# Mutating a minibinder against an Adonisia turfae nucleotidyltransferase

This site on the Adonisia turfae nucleotidyltransferase posed a mixed chemical problem. One helix exposed aromatic and methionine side chains among charged neighbors, while a nearby strand and loop offered polar backbone groups. A binder had to cover the greasy surface without leaving polar atoms buried and unpaired.

Target sequence: MGTAQSLSNTSEKKILTHKAVAASIQENLQSIQSFDVKSLELFGSVARNEATESSDLDFLVDFNSPATFDRYMDLKFFLENLFKCPIDLVTKRSLKPALQATVLKEAIRVA

Starting minibinder, 93 residues: MSKKEEFYDRLGEILKPYVGKDRYAKAIAQDIVKGLRNLGVDLDEDNLRDQVKEAILMKNGPGSEEDVNKLADSIADFMLKNAKKYDLYELLQ

Here is the predicted structure of the unmutated complex.
């Protein structure tokens, strides 16, 4: 029986799924945790499996204290390098109530 | 140097006291402006400081509220004083 591995062995453009994103995060969990990440959640079109080739990856992050720009940028650059696409990284501390219901409904914890 | 590049250089200088790695200052400056654009900031409205504060918090910002407020004041003051010089009405579209 052939495997799907032959389809994934080429350098093809692929639309990211939330399962693929979660798997990549888990493979890199030690690096993610080194940025003092308390939680990392996927939301937006990729979380809904509605992504296109032009879709950003949207992550909601919570860090252990204290908050710094550097911790944010370290994680953002790491994720950009890992997924080779634009990353929209937003902190939980900034999430307004109007967006909370939508984001929390679709959010998928990946770390 | 273009005026757009000069704007981000100067905004980065305002951010430098709040970053550990100097090279991050300009990247954060660019991300803050992107955040302001996404928030739909209108420089003619009397709310720029509050919108800058929100953009700072979206990017994790400094941990103390005092530092967030000081940075937001500095950025908002810089942007309002220089809006014509750097064509910020267009930049924020």
């Amino acid at each position: 029986m052939g495997t799907a591995q032959s389809l994934s062995n080429t350098s093809e453009k692929k639309i990211l799924t939330h399962k693929a994103v979660a798997a990549s995060i888990q493979e890199n969990l030690q690096s993610i945790q080194s940025f003092d990440v308390k939680s990392l959640e996927l939301f937006g079109s990729v979380a809904r499996n509605e992504a296109t080739e032009s879709s950003d990856l949207d992550f909601l992050v919570d860090f252990n204290s204290p908050a710094t720009f550097d911790r944010y940028m370290d994680l953002k650059f790491f994720l950009e390098n890992l997924f080779k696409c634009p990353i929209d990284l937003v902190t939980k501390r900034s999430l307004k109530p109007a967006l909370q219901a939508t984001v929390l409904k679709e959010a998928i914890r990946v770390a | 140097m273009s005026k757009k590049e000069e704007f981000y250089d100067r905004l980065g200088e305002i951010l430098k006291p709040y970053v550990g790695k100097d090279r991050y200052a300009k990247a954060i400056a660019q991300d803050i402006v992107k955040g302001l654009r996404n928030l739909g900031v209108d420089l003619d409205e009397d709310n720029l400081r509050d919108q800058v504060k929100e953009a700072i918090l979206m990017k994790n910002g400094p941990g103390s509220e005092e530092d967030v407020n000081k940075l937001a004041d500095s950025i908002a003051d810089f942007m309002l004083k220089n809006a014509k010089k750097y064509d910020l009405y267009e930049l924020l579209q």

All structures and effects described here were computed by a prediction model, and none was measured.

At the start, binder residues L15, Y18, V19, I28, I56, K59, P62 and L71 surrounded target F69. The binder's Y24 lay along the same target helix, and the end of binder helix 3 made backbone hydrogen bonds to target T91. Each variant was compared with its parent, the best design up to that point.

## I28V

The variant carrying I28V roughly matched the parent in predicted binding and was not kept. Valine, like isoleucine, rested against target F69 and M73 from helix 2, suggesting that the extra carbon was dispensable. Nearby, binder K59 gained a hydrogen bond to target Y72.

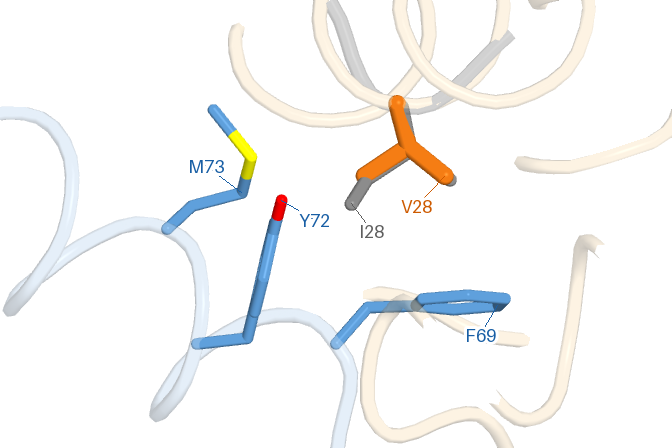
I28V, with the old side chain in gray, the new one in orange, and target F69, Y72 and M73 in blue. The close-ups each come from a single predicted structure, whose polar contacts are dashed; the description keeps to bonds found in a majority of the models.

## N60Y

Per the model, N60Y probably lowered affinity sharply, and it was dropped. The loop asparagine had nestled among target F63, A67, T68, Y72 and T91, hydrogen bonding to the T68 backbone. Tyrosine reached only target F69 and Y72, and binder L57 and M58 lost their backbone bonds to target T91. The ring seemed too large for this niche.

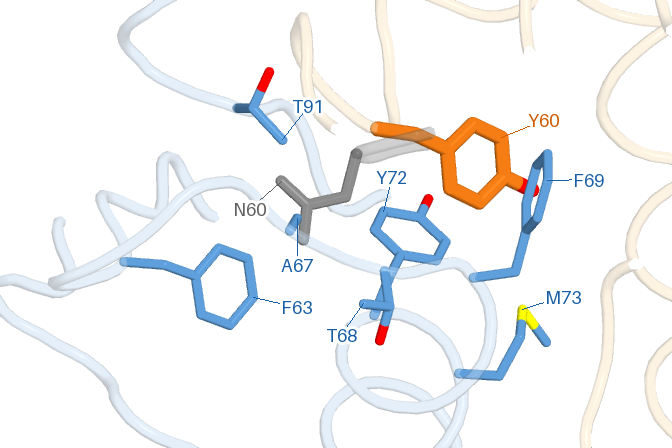
N60Y among target F63, A67, T68, F69, Y72 and T91.

## G20K

The next mutation, G20K, gave a tighter predicted binder and became part of the parent. This loop position kept its backbone hydrogen bond to target D70, and the new side chain also leaned against that aspartate. Added contact and a positive charge near an acid may both have helped, although no salt bridge appeared.

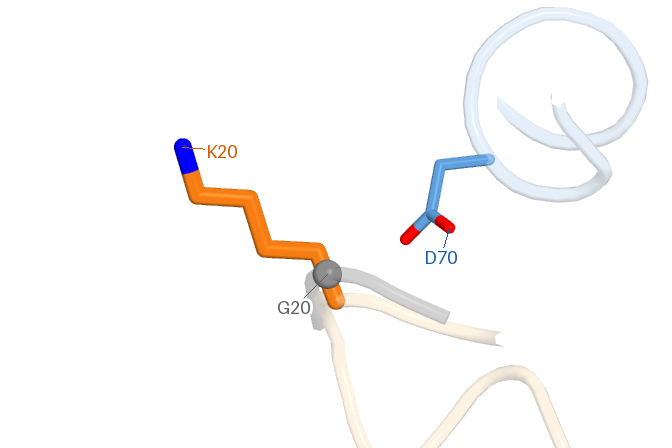
G20K beside target D70.

## K21A and L57I

With K21A and L57I, the modelled binder held the target about as firmly, so the parent stayed. Alanine gave up the salt bridge to target D74 but kept the backbone bond to D70. In helix 3, isoleucine preserved leucine's contacts with target T91 and S94 and added R93. The mutations could have been individually neutral or could have offset each other.

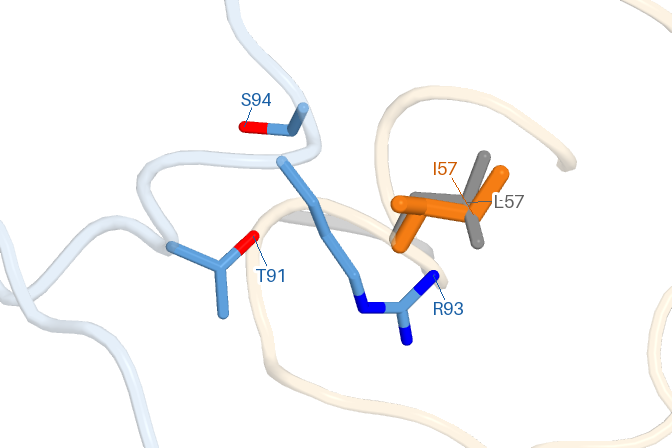
L57I near target T91, R93 and S94.

## D9N

When the binder took on D9N, its predicted engagement was preserved, and the parent was retained. Neither residue at this helix 1 position made lasting contact with the target, which probably explained why removing the charge mattered little.

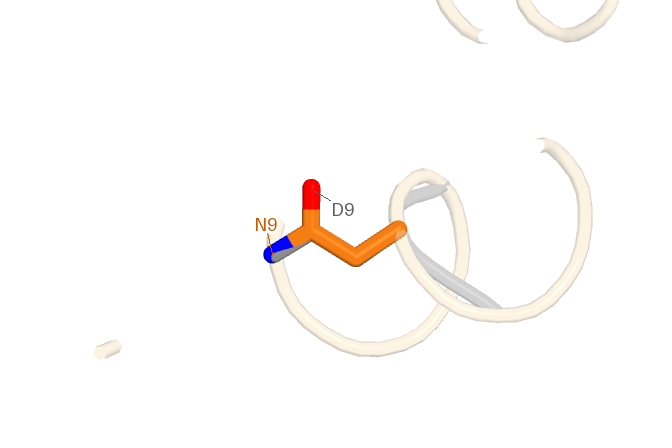
D9N, with no target residue close enough to draw.

## I56F

The I56F variant fell far short of the parent in predicted binding and was discarded. Isoleucine in helix 3 had touched target F69, and phenylalanine reached Y72 as well. However, binder K21 lost its backbone bond to target D70, while binder M58 and N60 parted from target V90 and F63, respectively. Making room for the ring apparently disturbed the wider fit.

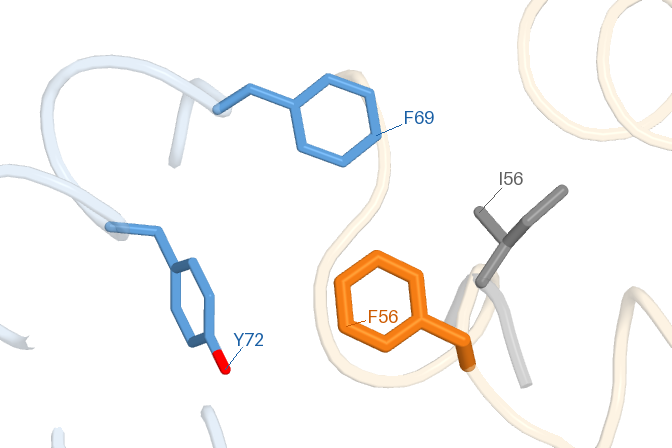
I56F near target F69 and Y72, with the old binder laid onto the new pose.

## N60V

According to the model, N60V probably lowered affinity, and it was rejected. Valine contacted target A67 and F69 and made a backbone bond to A67, but it could not replace the amide's bond to T68. Binder G61 also lost its bond to target T68. A branched, nonpolar side chain seemed ill suited to this close approach of two backbones.

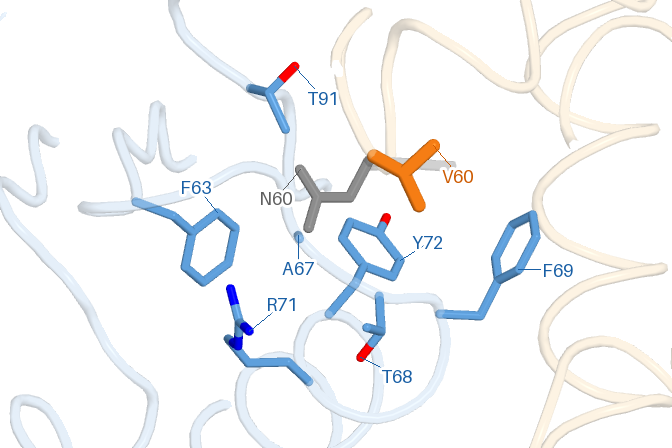
N60V among target F63, A67, T68, F69, Y72 and T91.

## I28F

Evaluating I28F gave a far looser predicted binder, and the parent stood. Isoleucine had fitted against target F69 and M73, but the variant could not be placed reliably, so its contacts were unknown. Since valine had been tolerated, crowding by the larger ring was a plausible cause.

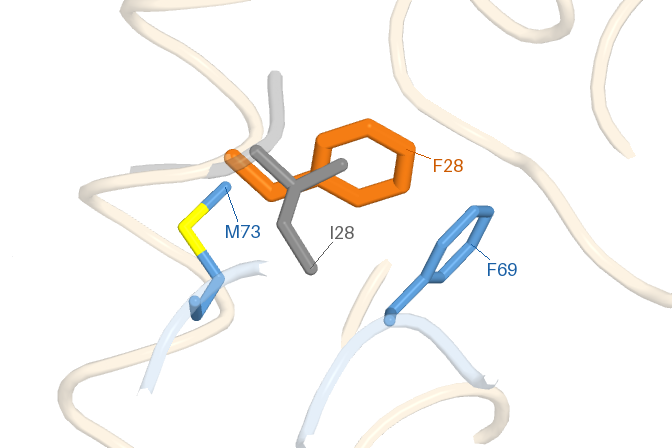
I28F with target F69 and M73.

## D31I and P62D

With D31I and P62D, the binder was predicted to hold the target much less firmly, and neither was kept. Isoleucine in helix 2 touched target M73 and K76 but forfeited the salt bridge to K76. The loop aspartate only grazed target P66 and R93, whereas proline had covered F69. Binder L57 also lost its bond to target T91. Either mutation could have caused the decline.

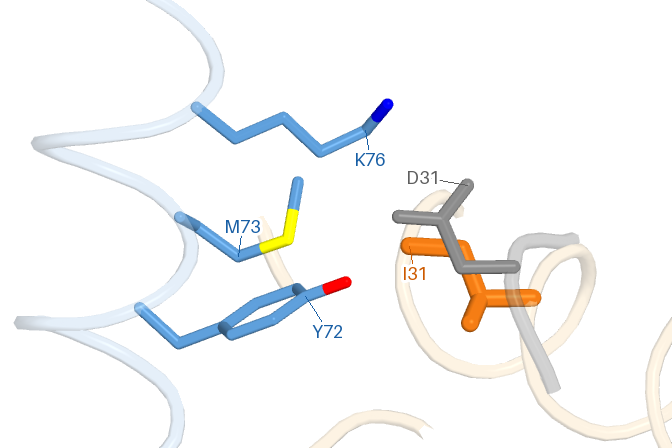
D31I near target Y72, M73 and K76.

## K59R and N60G

Once the binder took on K59R and N60G, its predicted engagement was enhanced, and this variant became the parent. Arginine kept lysine's packing against target F69 and Y72, adding a salt bridge to D88 and hydrogen bonds to Y72 and the L89 backbone. Its broad guanidinium group can serve several acceptors at once.

Glycine merely brushed the niche that asparagine had filled, and binder G61 and G63 lost backbone bonds to target T68 and A67. Its small size and flexibility may have let arginine settle, but the pair's contributions were not separated.

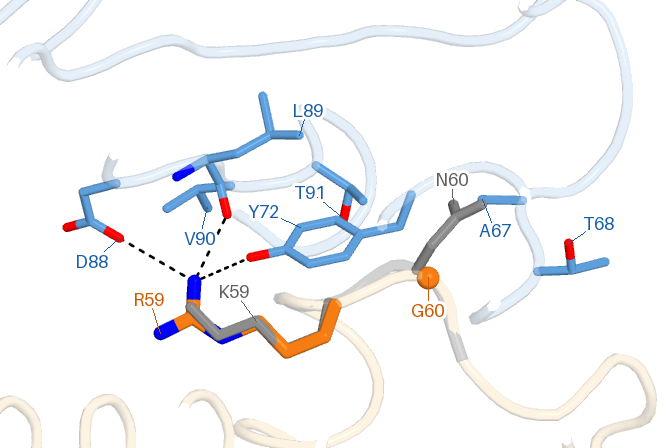
K59R and N60G with target A67, T68, Y72, D88, L89 and T91.

## I28V alongside K20, R59 and G60

Carrying I28V, this binder also matched its parent in predicted binding, and isoleucine stayed. Both side chains again met target F69 and M73, so the tolerance for a smaller branched residue had survived the changes elsewhere.

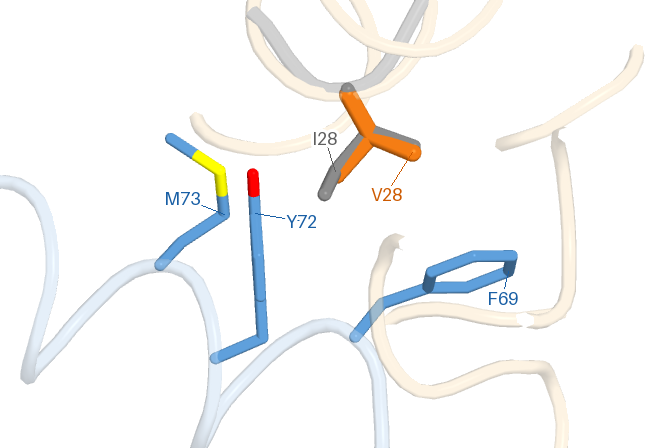
I28V beside target F69, Y72 and M73.

## R59Q

The model indicated that R59Q probably cost a great deal of affinity, so arginine remained. Glutamine still lay against target F69 and Y72 and hydrogen bonded to Y72, but the links to D88 and L89 vanished. Binder D31 also lost a hydrogen bond to target Y72. This single mutation suggested that arginine's reach and charge mattered in this parent.

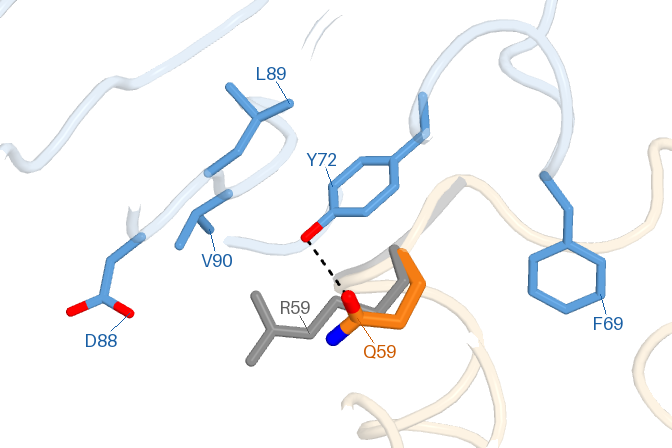
R59Q with target F69, Y72, D88 and L89.

## N38K

The N38K variant was computed to be about as tight a binder as the parent and was not adopted. Asparagine in helix 2 had no persistent target contact, whereas lysine formed a salt bridge with target D88. That acid already had a partner in binder R59, which may have limited the value of another.

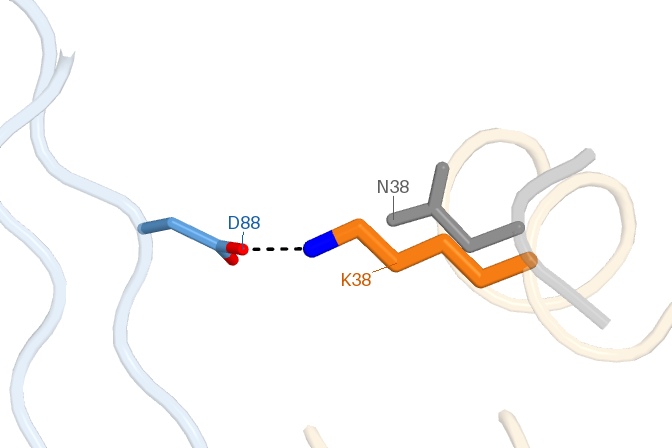
N38K beside target D88.

## K21N and L71F

With K21N and L71F, the modelled binder held the target far less firmly, and the pair was dropped. Asparagine kept the backbone bond to target D70 but lost the D74 salt bridge. Phenylalanine in helix 4 still touched target F69, yet binder R59 lost its F69 contact and its hydrogen bonds to target Y72 and L89. The K21A variant had tolerated losing the same bridge, making bulk at position 71 the likelier, though unproven, cause.

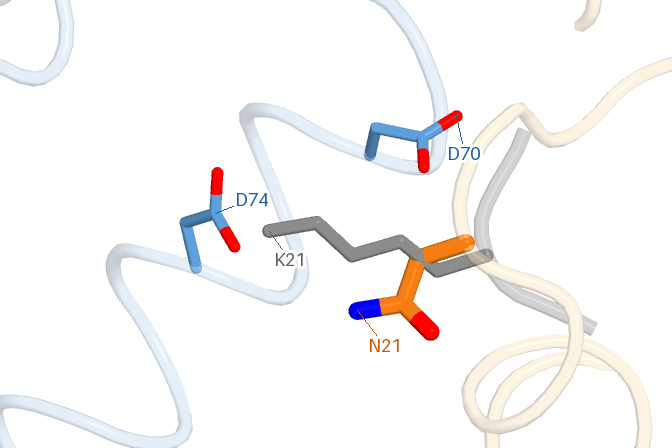
K21N near target D70 and D74.

## Y24F

When the binder acquired Y24F, its engagement was predicted to be preserved, and the parent was unchanged. The helix 2 ring still lay across target D70, M73, D74 and F77, losing only the hydroxyl's bond to D74. That bond appeared to add little, perhaps because water could substitute for it.

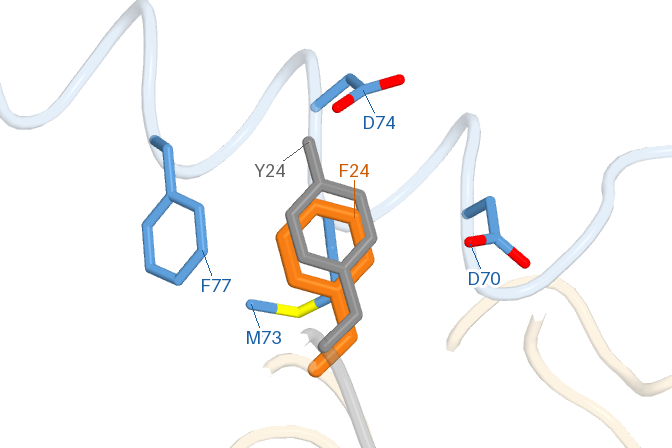
Y24F against target D70, M73, D74 and F77.

## E54W and R59W

The variant carrying E54W and R59W greatly underperformed the parent in predicted binding and was set aside. Binder W54 touched target S94 and K96 without glutamate's salt bridge to K96. Binder W59 met target Y72 and L89 but lacked arginine's polar bonds and F69 contact. The bridge from binder K34 to target D56 also disappeared. The result agreed with R59Q, though E54W may have contributed.

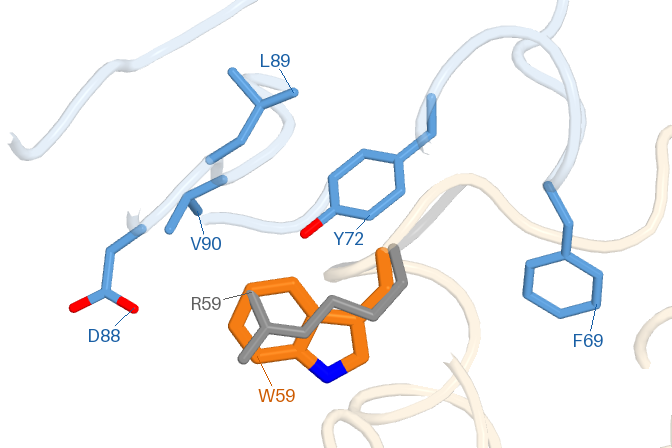
R59W with target F69, Y72, D88 and L89.

## K4E

Per the model, K4E probably did not alter affinity, and it was not carried forward. This helix 1 position had no stable target contact with either charge, consistent with a site outside the interface.

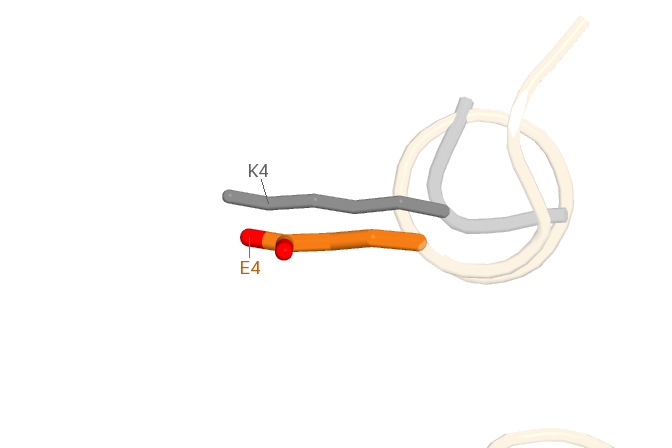
K4E, with no target residue near enough to appear.

## V19M

Testing V19M yielded a binder predicted to be about as tight as the parent, so valine stayed. Both residues contacted target F69. The loop may have given flexible methionine enough room for its extra length.

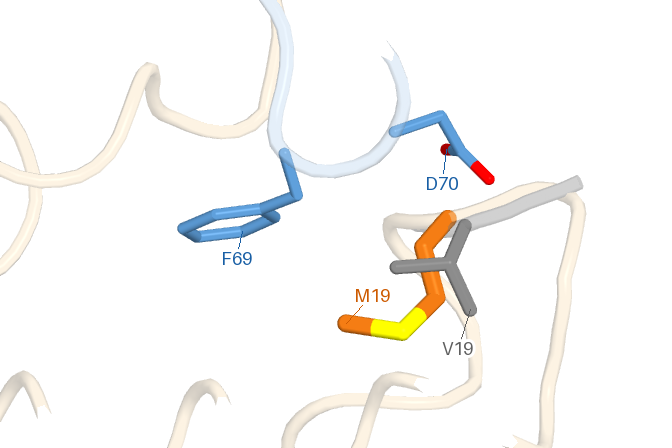
V19M near target F69 and D70.

## L15A

With L15A, the binder was expected to hold the target about as firmly, and leucine was retained. Alanine in helix 1 no longer reached target F69. The other residues around that ring apparently sufficed.

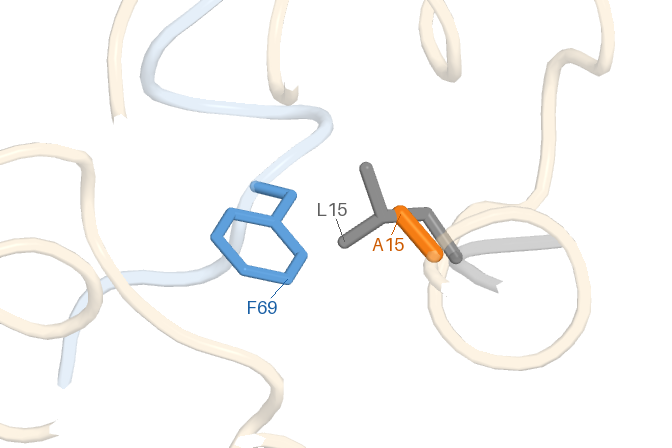
L15A near target F69.

## The resulting design

The best design overall carried G20K, K59R and N60G. Its predicted binding was far better than that of the starting design, and its interface was modelled with confidence.

Final sequence: MSKKEEFYDRLGEILKPYVKKDRYAKAIAQDIVKGLRNLGVDLDEDNLRDQVKEAILMRGGPGSEEDVNKLADSIADFMLKNAKKYDLYELLQ

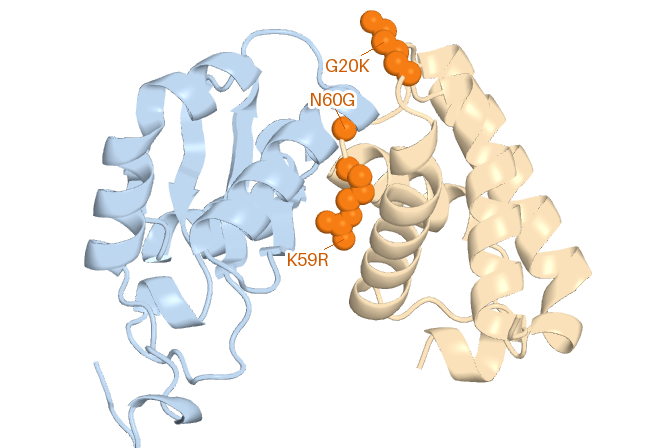
The whole final complex, with the target in pale blue, the binder in pale orange, and side chains that differ from the start as orange spheres.

## What this target wants from a binder

The predictions favored a snug hydrophobic enclosure for target F69 and M73, with aliphatic side chains at binder positions 28, 56 and probably 71. Isoleucine or valine served at 28, and tyrosine or phenylalanine at 24, while positions 15 and 19 tolerated the size changes tried.

Around that enclosure, they favored lysine at binder position 20 beside target D70, and arginine at 59 reaching target Y72, D88 and the L89 backbone, accompanied by glycine at 60. The best design also retained backbone bonds from binder L57 and M58 to target T91. It kept binder P62, along with acids at 31 and 54 facing target K76 and K96, although those positions were tested only in paired mutations.

The predictions argued against phenylalanine at binder position 28 or 56, and possibly 71, against tyrosine or valine at 60, and against trading the arginine at 59 for a neutral side chain.